The binder covers a patch of the toxin ParE1 from Methylococcaceae where helices, a strand and adjoining loops present a leucine and several tyrosines among glutamines and arginines. It is a nanobody of 119 residues, and numbering runs sequentially along each chain, not by an antibody scheme. Every structure and effect on binding here comes from prediction, not from laboratory measurement.

Target sequence: MGSYKLSKKARADLKRIWLYGVKTHGNQRAEQYHQGLLDRFAQIAEQPYLYQAVDNIRAGYRRSVYGTDSIYYRINGGIVEIMTILGHQDTEDWL

Starting binder: QVQLQESGGGLVQAGGSLRLSCAASGSNVRIRSAGWYRQAPGKEREFVAAIYSSGSTNYRDSVKGRFTISRDNAKNTVYLQMNSLKPEDTAVYYCAADISPYSGSGAYWGQGTQVTVSS

Modelled complex:
């Protein structure tokens, strides 16, 4: 199994997404989506080059889309670092 | 259920060519990105090539200029043209794809196809 790490920002993003999901869709759906994100991080760690590089947004970053969120990550010393997780609206603000 | 099916592997002499295909099946699926990985006996699986929704590509350095990845979106199929094959290219080649159905997305692997290059 490939390895990954979450940045402080990505941990905060996960919490924000979880809280939003609970408020909007209820605990069960929020748990499901949260587990889906964790599963995707593991998939990124197994296949880090499967997802497109986004150097035009941030040098050295790649992006994997899960649901309505984009997971931005980089590869550092063979370890995947999950840097930030942005929703559709957040992506527009970031850009 | 989404499935990836590789084909086109086989035995070839050094300097020869093979074309691998990877077809994605399933209702309402689209390939966002796809790639080829390979694993030789006793070695870790390694990246070979990827093609993205933008049409851009990425290659392992050791295959640049010899291998070409391409896609046919109408057929949900990805190809790897392998030219100037070397014995060190011998491996099981796996297709991997990021598939985007309306209800979610996932990364999928095929079962693998053997490529053997004899000297």
């Amino acid at each position: 199994m490939g390895s990954y790490k979450l940045s402080k920002k990505a941990r905060a993003d996960l919490k924000r997404i979880w809280l939003y999901g609970v408020k909007t869709h209820g605990n069960q759906r929020a748990e499901q989506y949260h587990q889906g994100l964790l599963d995707r991080f593991a998939q990124i760690a197994e296949q880090p080059y499967l997802y497109q590089a986004v150097d035009n947004i941030r040098a050295g970053y790649r992006r994997s889309v899960y649901g309505t969120d984009s997971i931005y990550y980089r590869i550092n010393g063979g370890i995947v670092e999950i840097m930030t997780i942005l929703g559709h609206q957040d992506t527009e603000d970031w850009l | 259920q989404v499935q990836l099916q590789e084909s086109g592997g086989g035995l070839v002499q050094a300097g020869g060519s093979l074309r691998l295909s990877c077809a994605a099946s399933g209702s309402n699926v689209r390939i966002r990105s796809a790639g080829w990985y390979r694993q030789a006996p006793g070695k870790e699986r390694e990246f070979v090539a990827a093609i993205y929704s933008s049409g851009s590509t990425n290659y392992r350095d050791s295959v640049k200029g010899r291998f070409t990845i391409s896609r046919d979106n109408a057929k949900n199929t990805v190809y790897l043209q392998m030219n100037s094959l070397k014995p060190e290219d011998t491996a099981v080649y796996y297709c991997a794809a990021d598939i985007s159905p309306y209800s979610g997305s996932g990364a999928y692997w095929g079962q693998g196809t053997q490529v053997t290059v004899s000297s």

Substitutions are always in the binder. Each mutant is made from, and compared with, the best design so far, called the incumbent.

Problem: True or false: the A34G, G104L mutant is predicted to outperform the starting binder?

Solution: True, and it becomes the incumbent. Position 34 in CDR1 grazes target L50 before and after, while position 104 in CDR3 has no lasting contact either way. Binder Y102 newly rests against target G67, so the benefit may be indirect, and neither substitution can be credited alone.

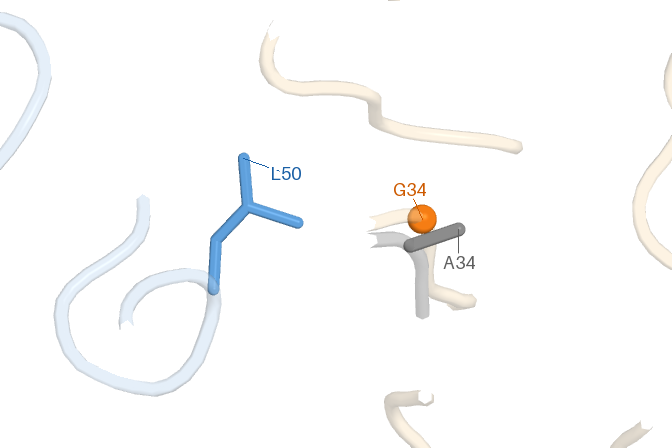
A34G beside target L50, with the old side chain gray, the new one orange and target residues blue. Each close-up shows one of several predicted models, with close polar atoms joined by dashes; a bond that most other predictions lack is treated as absent in the text.

Problem: What would you expect if S54F and G106P were applied to the incumbent?

Solution: Expect weaker binding, so neither is kept. In CDR2, S54 hydrogen-bonds to target Q52, whereas F54 lies against target Q32 and Q35 in a different pose. Proline at 106 loses glycine's faint contact with target Q43. Either the missing hydroxyl or a stiffer CDR3 could be responsible.

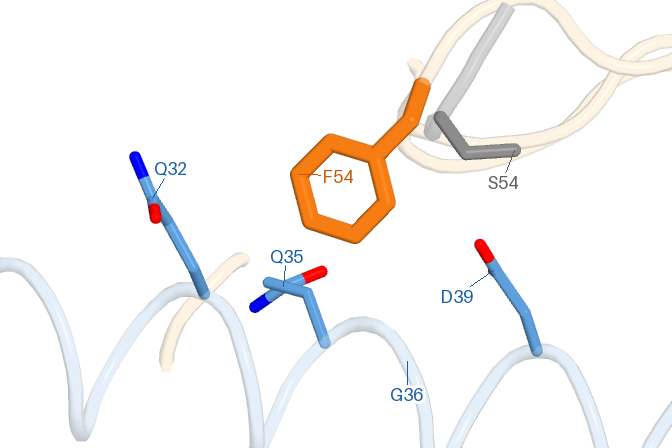
S54F with target Q32, Q35, G36 and D39, the old binder laid onto the new pose.

Problem: Do Y52F, N58Y, S103R and Y108L strengthen the binder's predicted hold?

Solution: No, it weakens, and the incumbent stays. F52 still sits against target L50, Y51 and Q52, but lacks the hydroxyl that bonds to the backbone of target Y49. Y58 gains packing with Y49, R103 reaches target E92 and L95, and position 108 still skims target Q47. The lost hydrogen bond may outweigh the new contacts, though the substitutions cannot be separated.

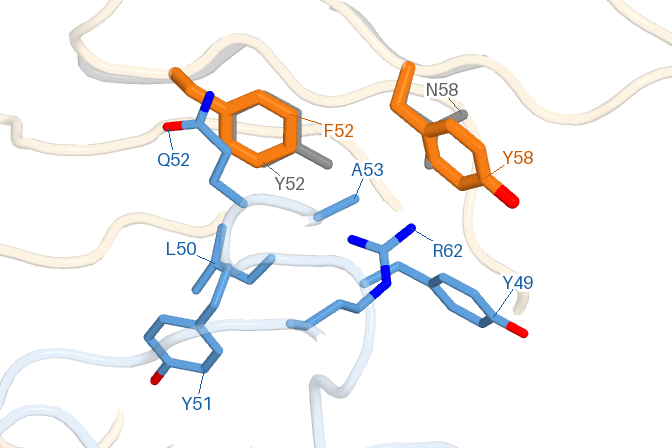
Y52F and N58Y with target Y49 through A53 and R62.

Problem: Does the S33N mutant retain, exceed or fall short of the incumbent's modelled binding?

Solution: It exceeds it, and N33 is carried forward. Asparagine keeps serine's hydrogen bond to the backbone of target L50 and also presses against that leucine, as binder D98 now does. A slightly longer polar side chain seems to fill this CDR1 site better.

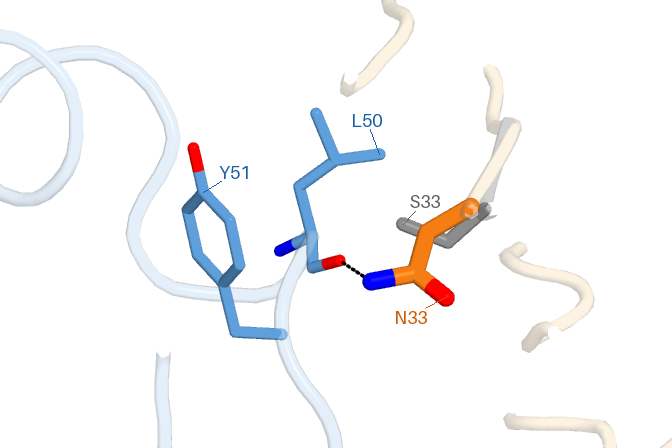
S33N with target L50 and Y51.

Problem: Does predicted binding survive N58Y and S103F intact?

Solution: Yes, and it improves, so both join the incumbent. Where N58 only brushes target Y49 and R62, Y58 lays its ring against Y49. Position 103 goes from no stable contact to a light touch on target Y66. Aromatic packing at 58 is the likelier cause, although it is not tested alone.

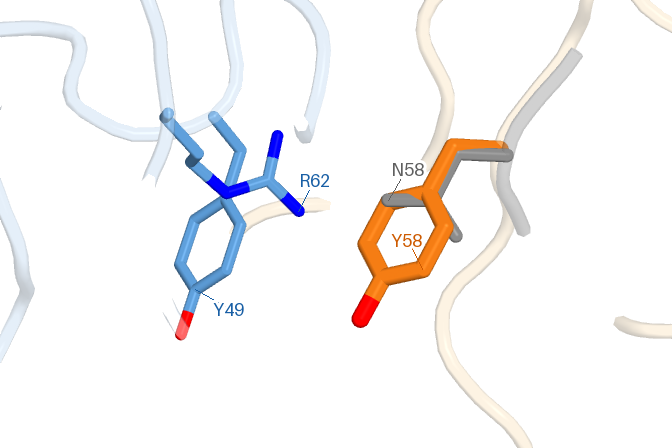
N58Y with target Y49 and R62.

Problem: True or false: the Y52T, S105Y mutant is predicted to outperform the incumbent?

Solution: False, it fares far worse and is dropped, with no reliable placement on the target. In the incumbent, Y52 lies across target L50, Y51 and Q52 and hydrogen-bonds to R62 and the Y49 backbone, while binder S105 bonds to target Q43. Threonine is probably too short to replace the ring, and tyrosine may crowd the serine's site.

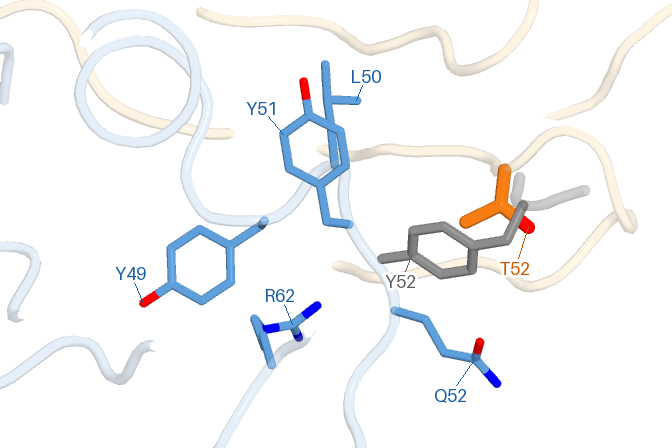
Y52T with target Y49 through Q52 and R62.

Problem: What would you expect from P101V?

Solution: Expect weaker binding, which leaves the incumbent in place. Neither residue makes lasting contact with the target. Yet binder A96 parts from target L50, and binder Y102 from target Y66 and G67, while the S105 backbone gains a bond to target R40. Removing the rigid proline plausibly rearranges CDR3.

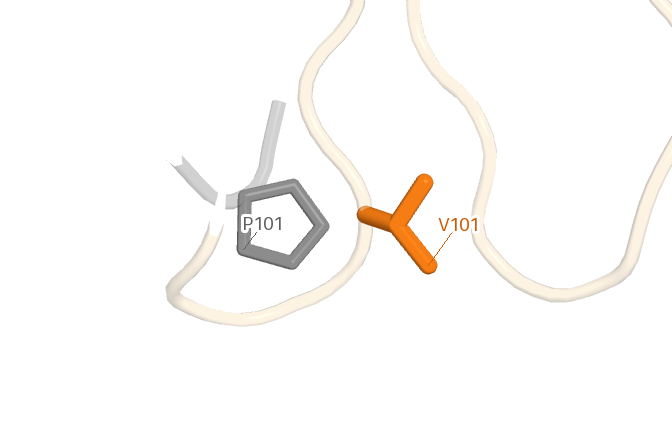
P101V, with no target residue near enough to draw.

Problem: Do R32F and G34V strengthen the modelled grip on the target?

Solution: No, it becomes far weaker, and both are discarded. F32 loses arginine's slight contact with target V65, and V34 grazes target L50 as glycine does. These small differences explain little. Elsewhere, binder Y37 switches its hydrogen bond from the target Y49 backbone to Q47, and binder A96 and Y102 lose packing, suggesting a wider disturbance.

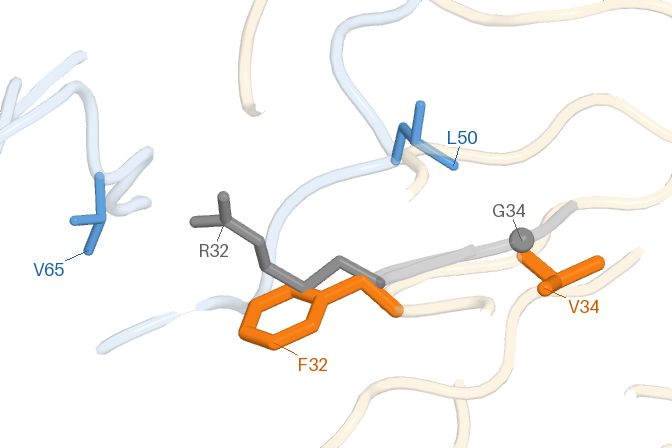
R32F and G34V with target L50 and V65.

Problem: Does the A96H, Y102M mutant retain, exceed or fall short of the incumbent's computed binding?

Solution: It falls far short, finds no dependable pose and is set aside. The incumbent's small A96 fits against target Q47 and L50, where histidine may have no room. Methionine also replaces a ring that meets target Y33, Y66 and G67, so the blame cannot be divided.

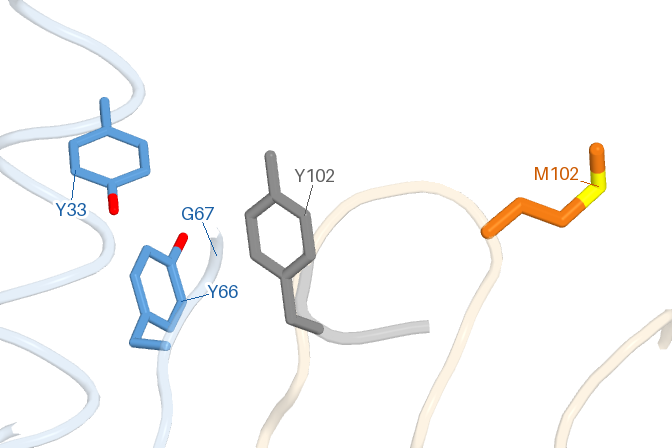
Y102M with target Y33, Y66 and G67, the mutant laid onto the earlier design's pose.

Problem: Does predicted binding survive G35D intact?

Solution: No, it weakens greatly, so glycine stays. G35 lightly touches target L50, and the mutant cannot be placed with confidence. Aspartate probably forces bulk and charge into a tight space beside a hydrophobic side chain.

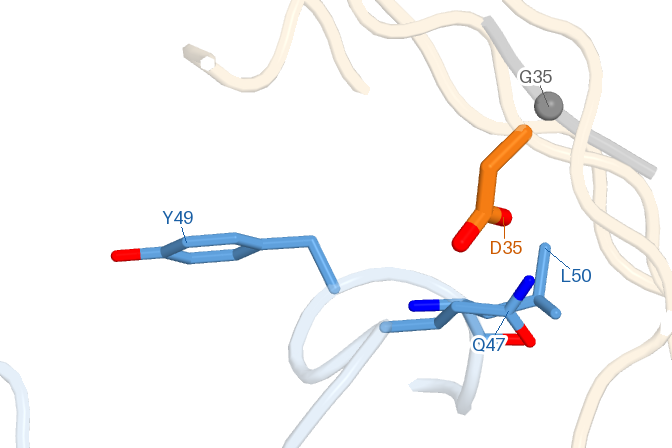
G35D with target Q47, Y49 and L50, the mutant laid onto the earlier design's pose.

Problem: True or false: the S54T, Y102F mutant is predicted to outperform the incumbent?

Solution: False, the two roughly tie, and the incumbent remains. Threonine preserves serine's hydrogen bond to target Q52. F102 keeps the packing with target Y66 and G67 but loses Y33. Both conservative substitutions appear to retain most of the useful chemistry.

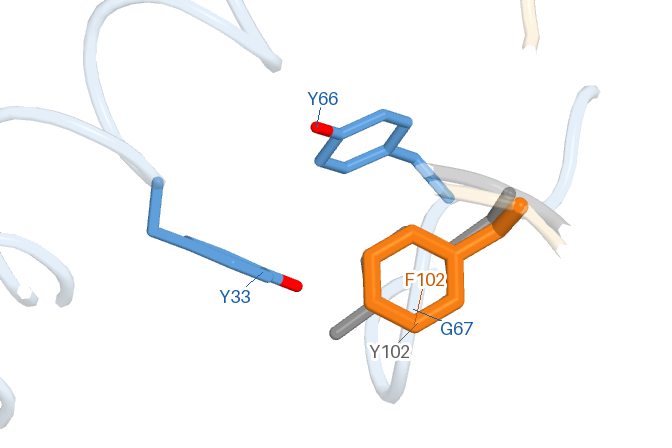
Y102F with target Y33, Y66 and G67.

Problem: What would you expect from D98Y, Y102E, S105G and Y108R together?

Solution: Expect much weaker binding, so none is kept. Y98 still meets target L50 and Y51 but gives up aspartate's salt bridge to target R40. E102 pairs with R40 instead, abandoning the tyrosine's packing. G105 loses the bond to target Q43, while R108 keeps a backbone bond to target Q47. Relocating the salt bridge apparently cannot offset the combined losses.

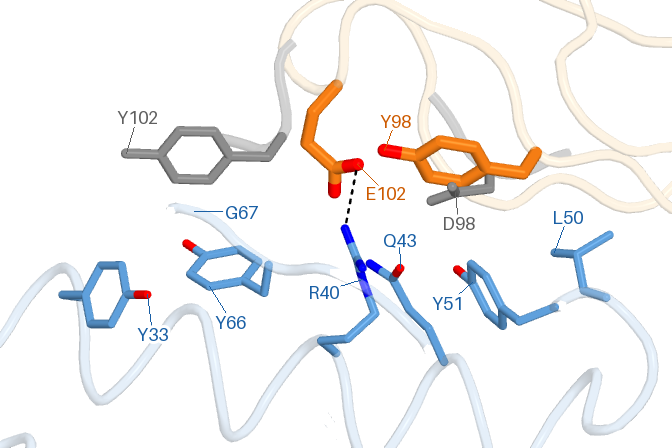
D98Y and Y102E with target residues including R40, L50, Y51 and Y66.

Problem: Do Y52L and D98M strengthen the binder's predicted hold?

Solution: No, it is far weaker, no trustworthy pose emerges, and the incumbent stands. Leucine cannot make the tyrosine's hydrogen bonds to target Y49 and R62, nor methionine the salt bridge to target R40. Hydrophobic bulk alone seems insufficient at one or both positions.

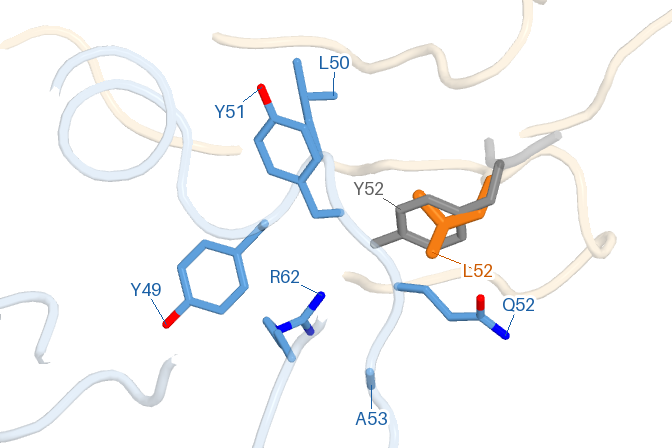
Y52L with target Y49 through A53 and R62.

Problem: Does the F103Y mutant retain, exceed or fall short of the incumbent's modelled binding?

Solution: It roughly retains it, and F103 stays. Either ring merely skims target Y66, so the added hydroxyl seems to have little to gain or disrupt.

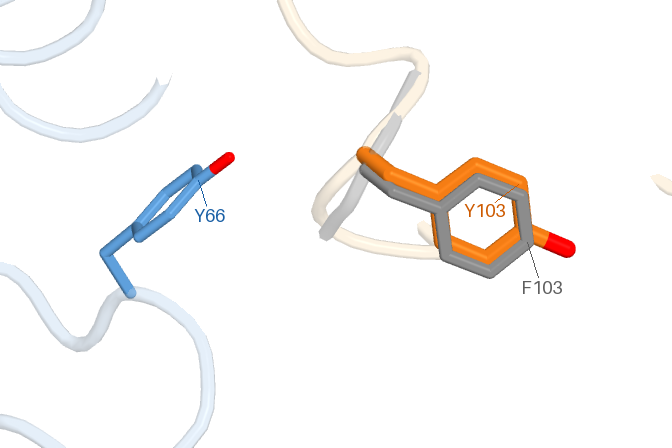
F103Y with target Y66.

Problem: Does predicted binding survive S105F and Y108F intact?

Solution: No, it weakens sharply, and both are rejected. F105 loses serine's hydrogen bond to target Q43, and the backbone bond from position 108 to target Q47 fades to a light touch. Binder G106 and Y37 lose hydrogen bonds too. A large ring at 105 may push this stretch of CDR3 off the target helix.

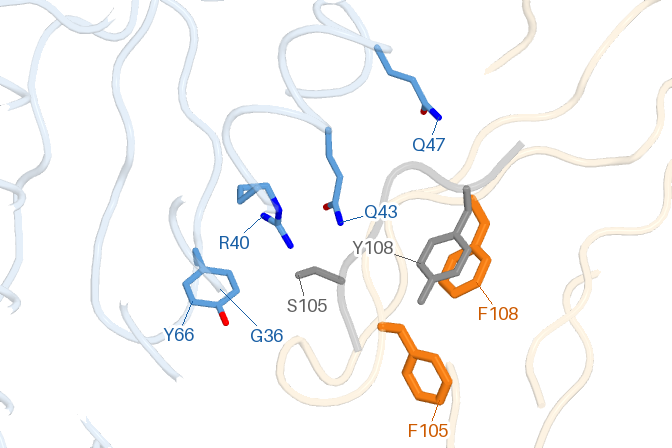
S105F and Y108F with target G36, R40, Q43, Q47 and Y66.

Problem: True or false: the P101V, Y102G, G106S, A107V mutant is predicted to outperform the incumbent?

Solution: True, and it takes over, in a shifted pose. Position 101 still makes no stable contact, and G102 surrenders the packing with target Y33, Y66 and G67. S106 hydrogen-bonds to target Q43, replacing glycine's backbone bond, and V107 stays against Q43 while trading target E46 for the hydrophobic L50. Binder L104 now reaches target Y66, and the S105 backbone bonds to target R40, although binder Y52 loses target R62 and A96 loses L50. Since P101V fares worse alone, its companions probably allow a different arrangement of the loop.

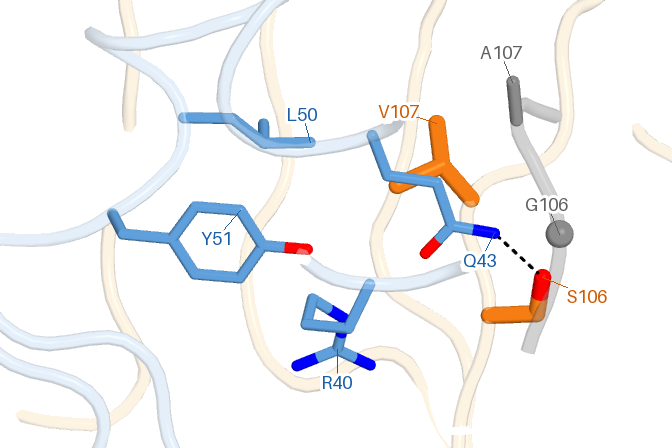
A107V and G106S with target R40, Q43, L50 and Y51, the old binder laid onto the new pose.

This last mutant is the best overall, with a confidently modelled interface and far better predicted binding than the start. It carries S33N, A34G, N58Y, P101V, Y102G, S103F, G104L, G106S and A107V.

Final binder: QVQLQESGGGLVQAGGSLRLSCAASGSNVRIRNGGWYRQAPGKEREFVAAIYSSGSTYYRDSVKGRFTISRDNAKNTVYLQMNSLKPEDTAVYYCAADISVGFLSSVYWGQGTQVTVSS

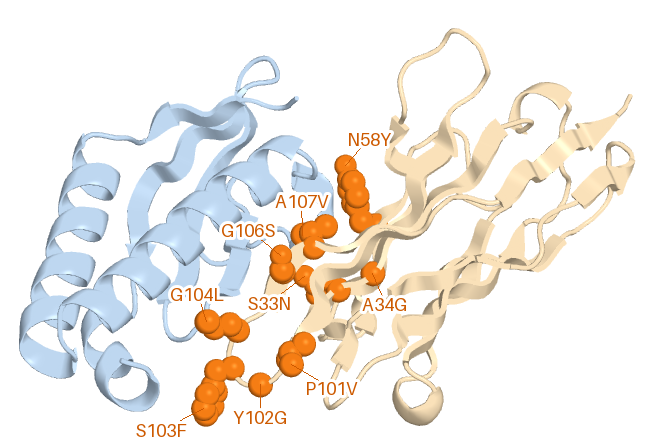
The final complex, with the target pale blue, the binder pale orange and side chains that differ from the start as orange spheres.

Against this target, the predictions favor a binder that surrounds the stretch from Y49 to Q52 with both packing and hydrogen bonds. On the binder, that means asparagine at 33, tyrosine at 52, a small hydroxyl residue at 54, and aromatic rings at 47 and 58. Framework Y37 and W109 cover target Q47.

In CDR3, they favor aspartate at 98 for target R40, serines at 105 and 106 for target R40 and Q43, and hydrophobic residues at 103, 104 and 107 for target W94, Y66 and L50. A ring at 102 is dispensable when the loop changes with it.

The clearest things to avoid are aspartate at binder position 35 and P101V on its own. Mutants with several substitutions also argue, less directly, against bulk at 34, 96 and 105, and against removing the polar groups at 52, 54 and 98.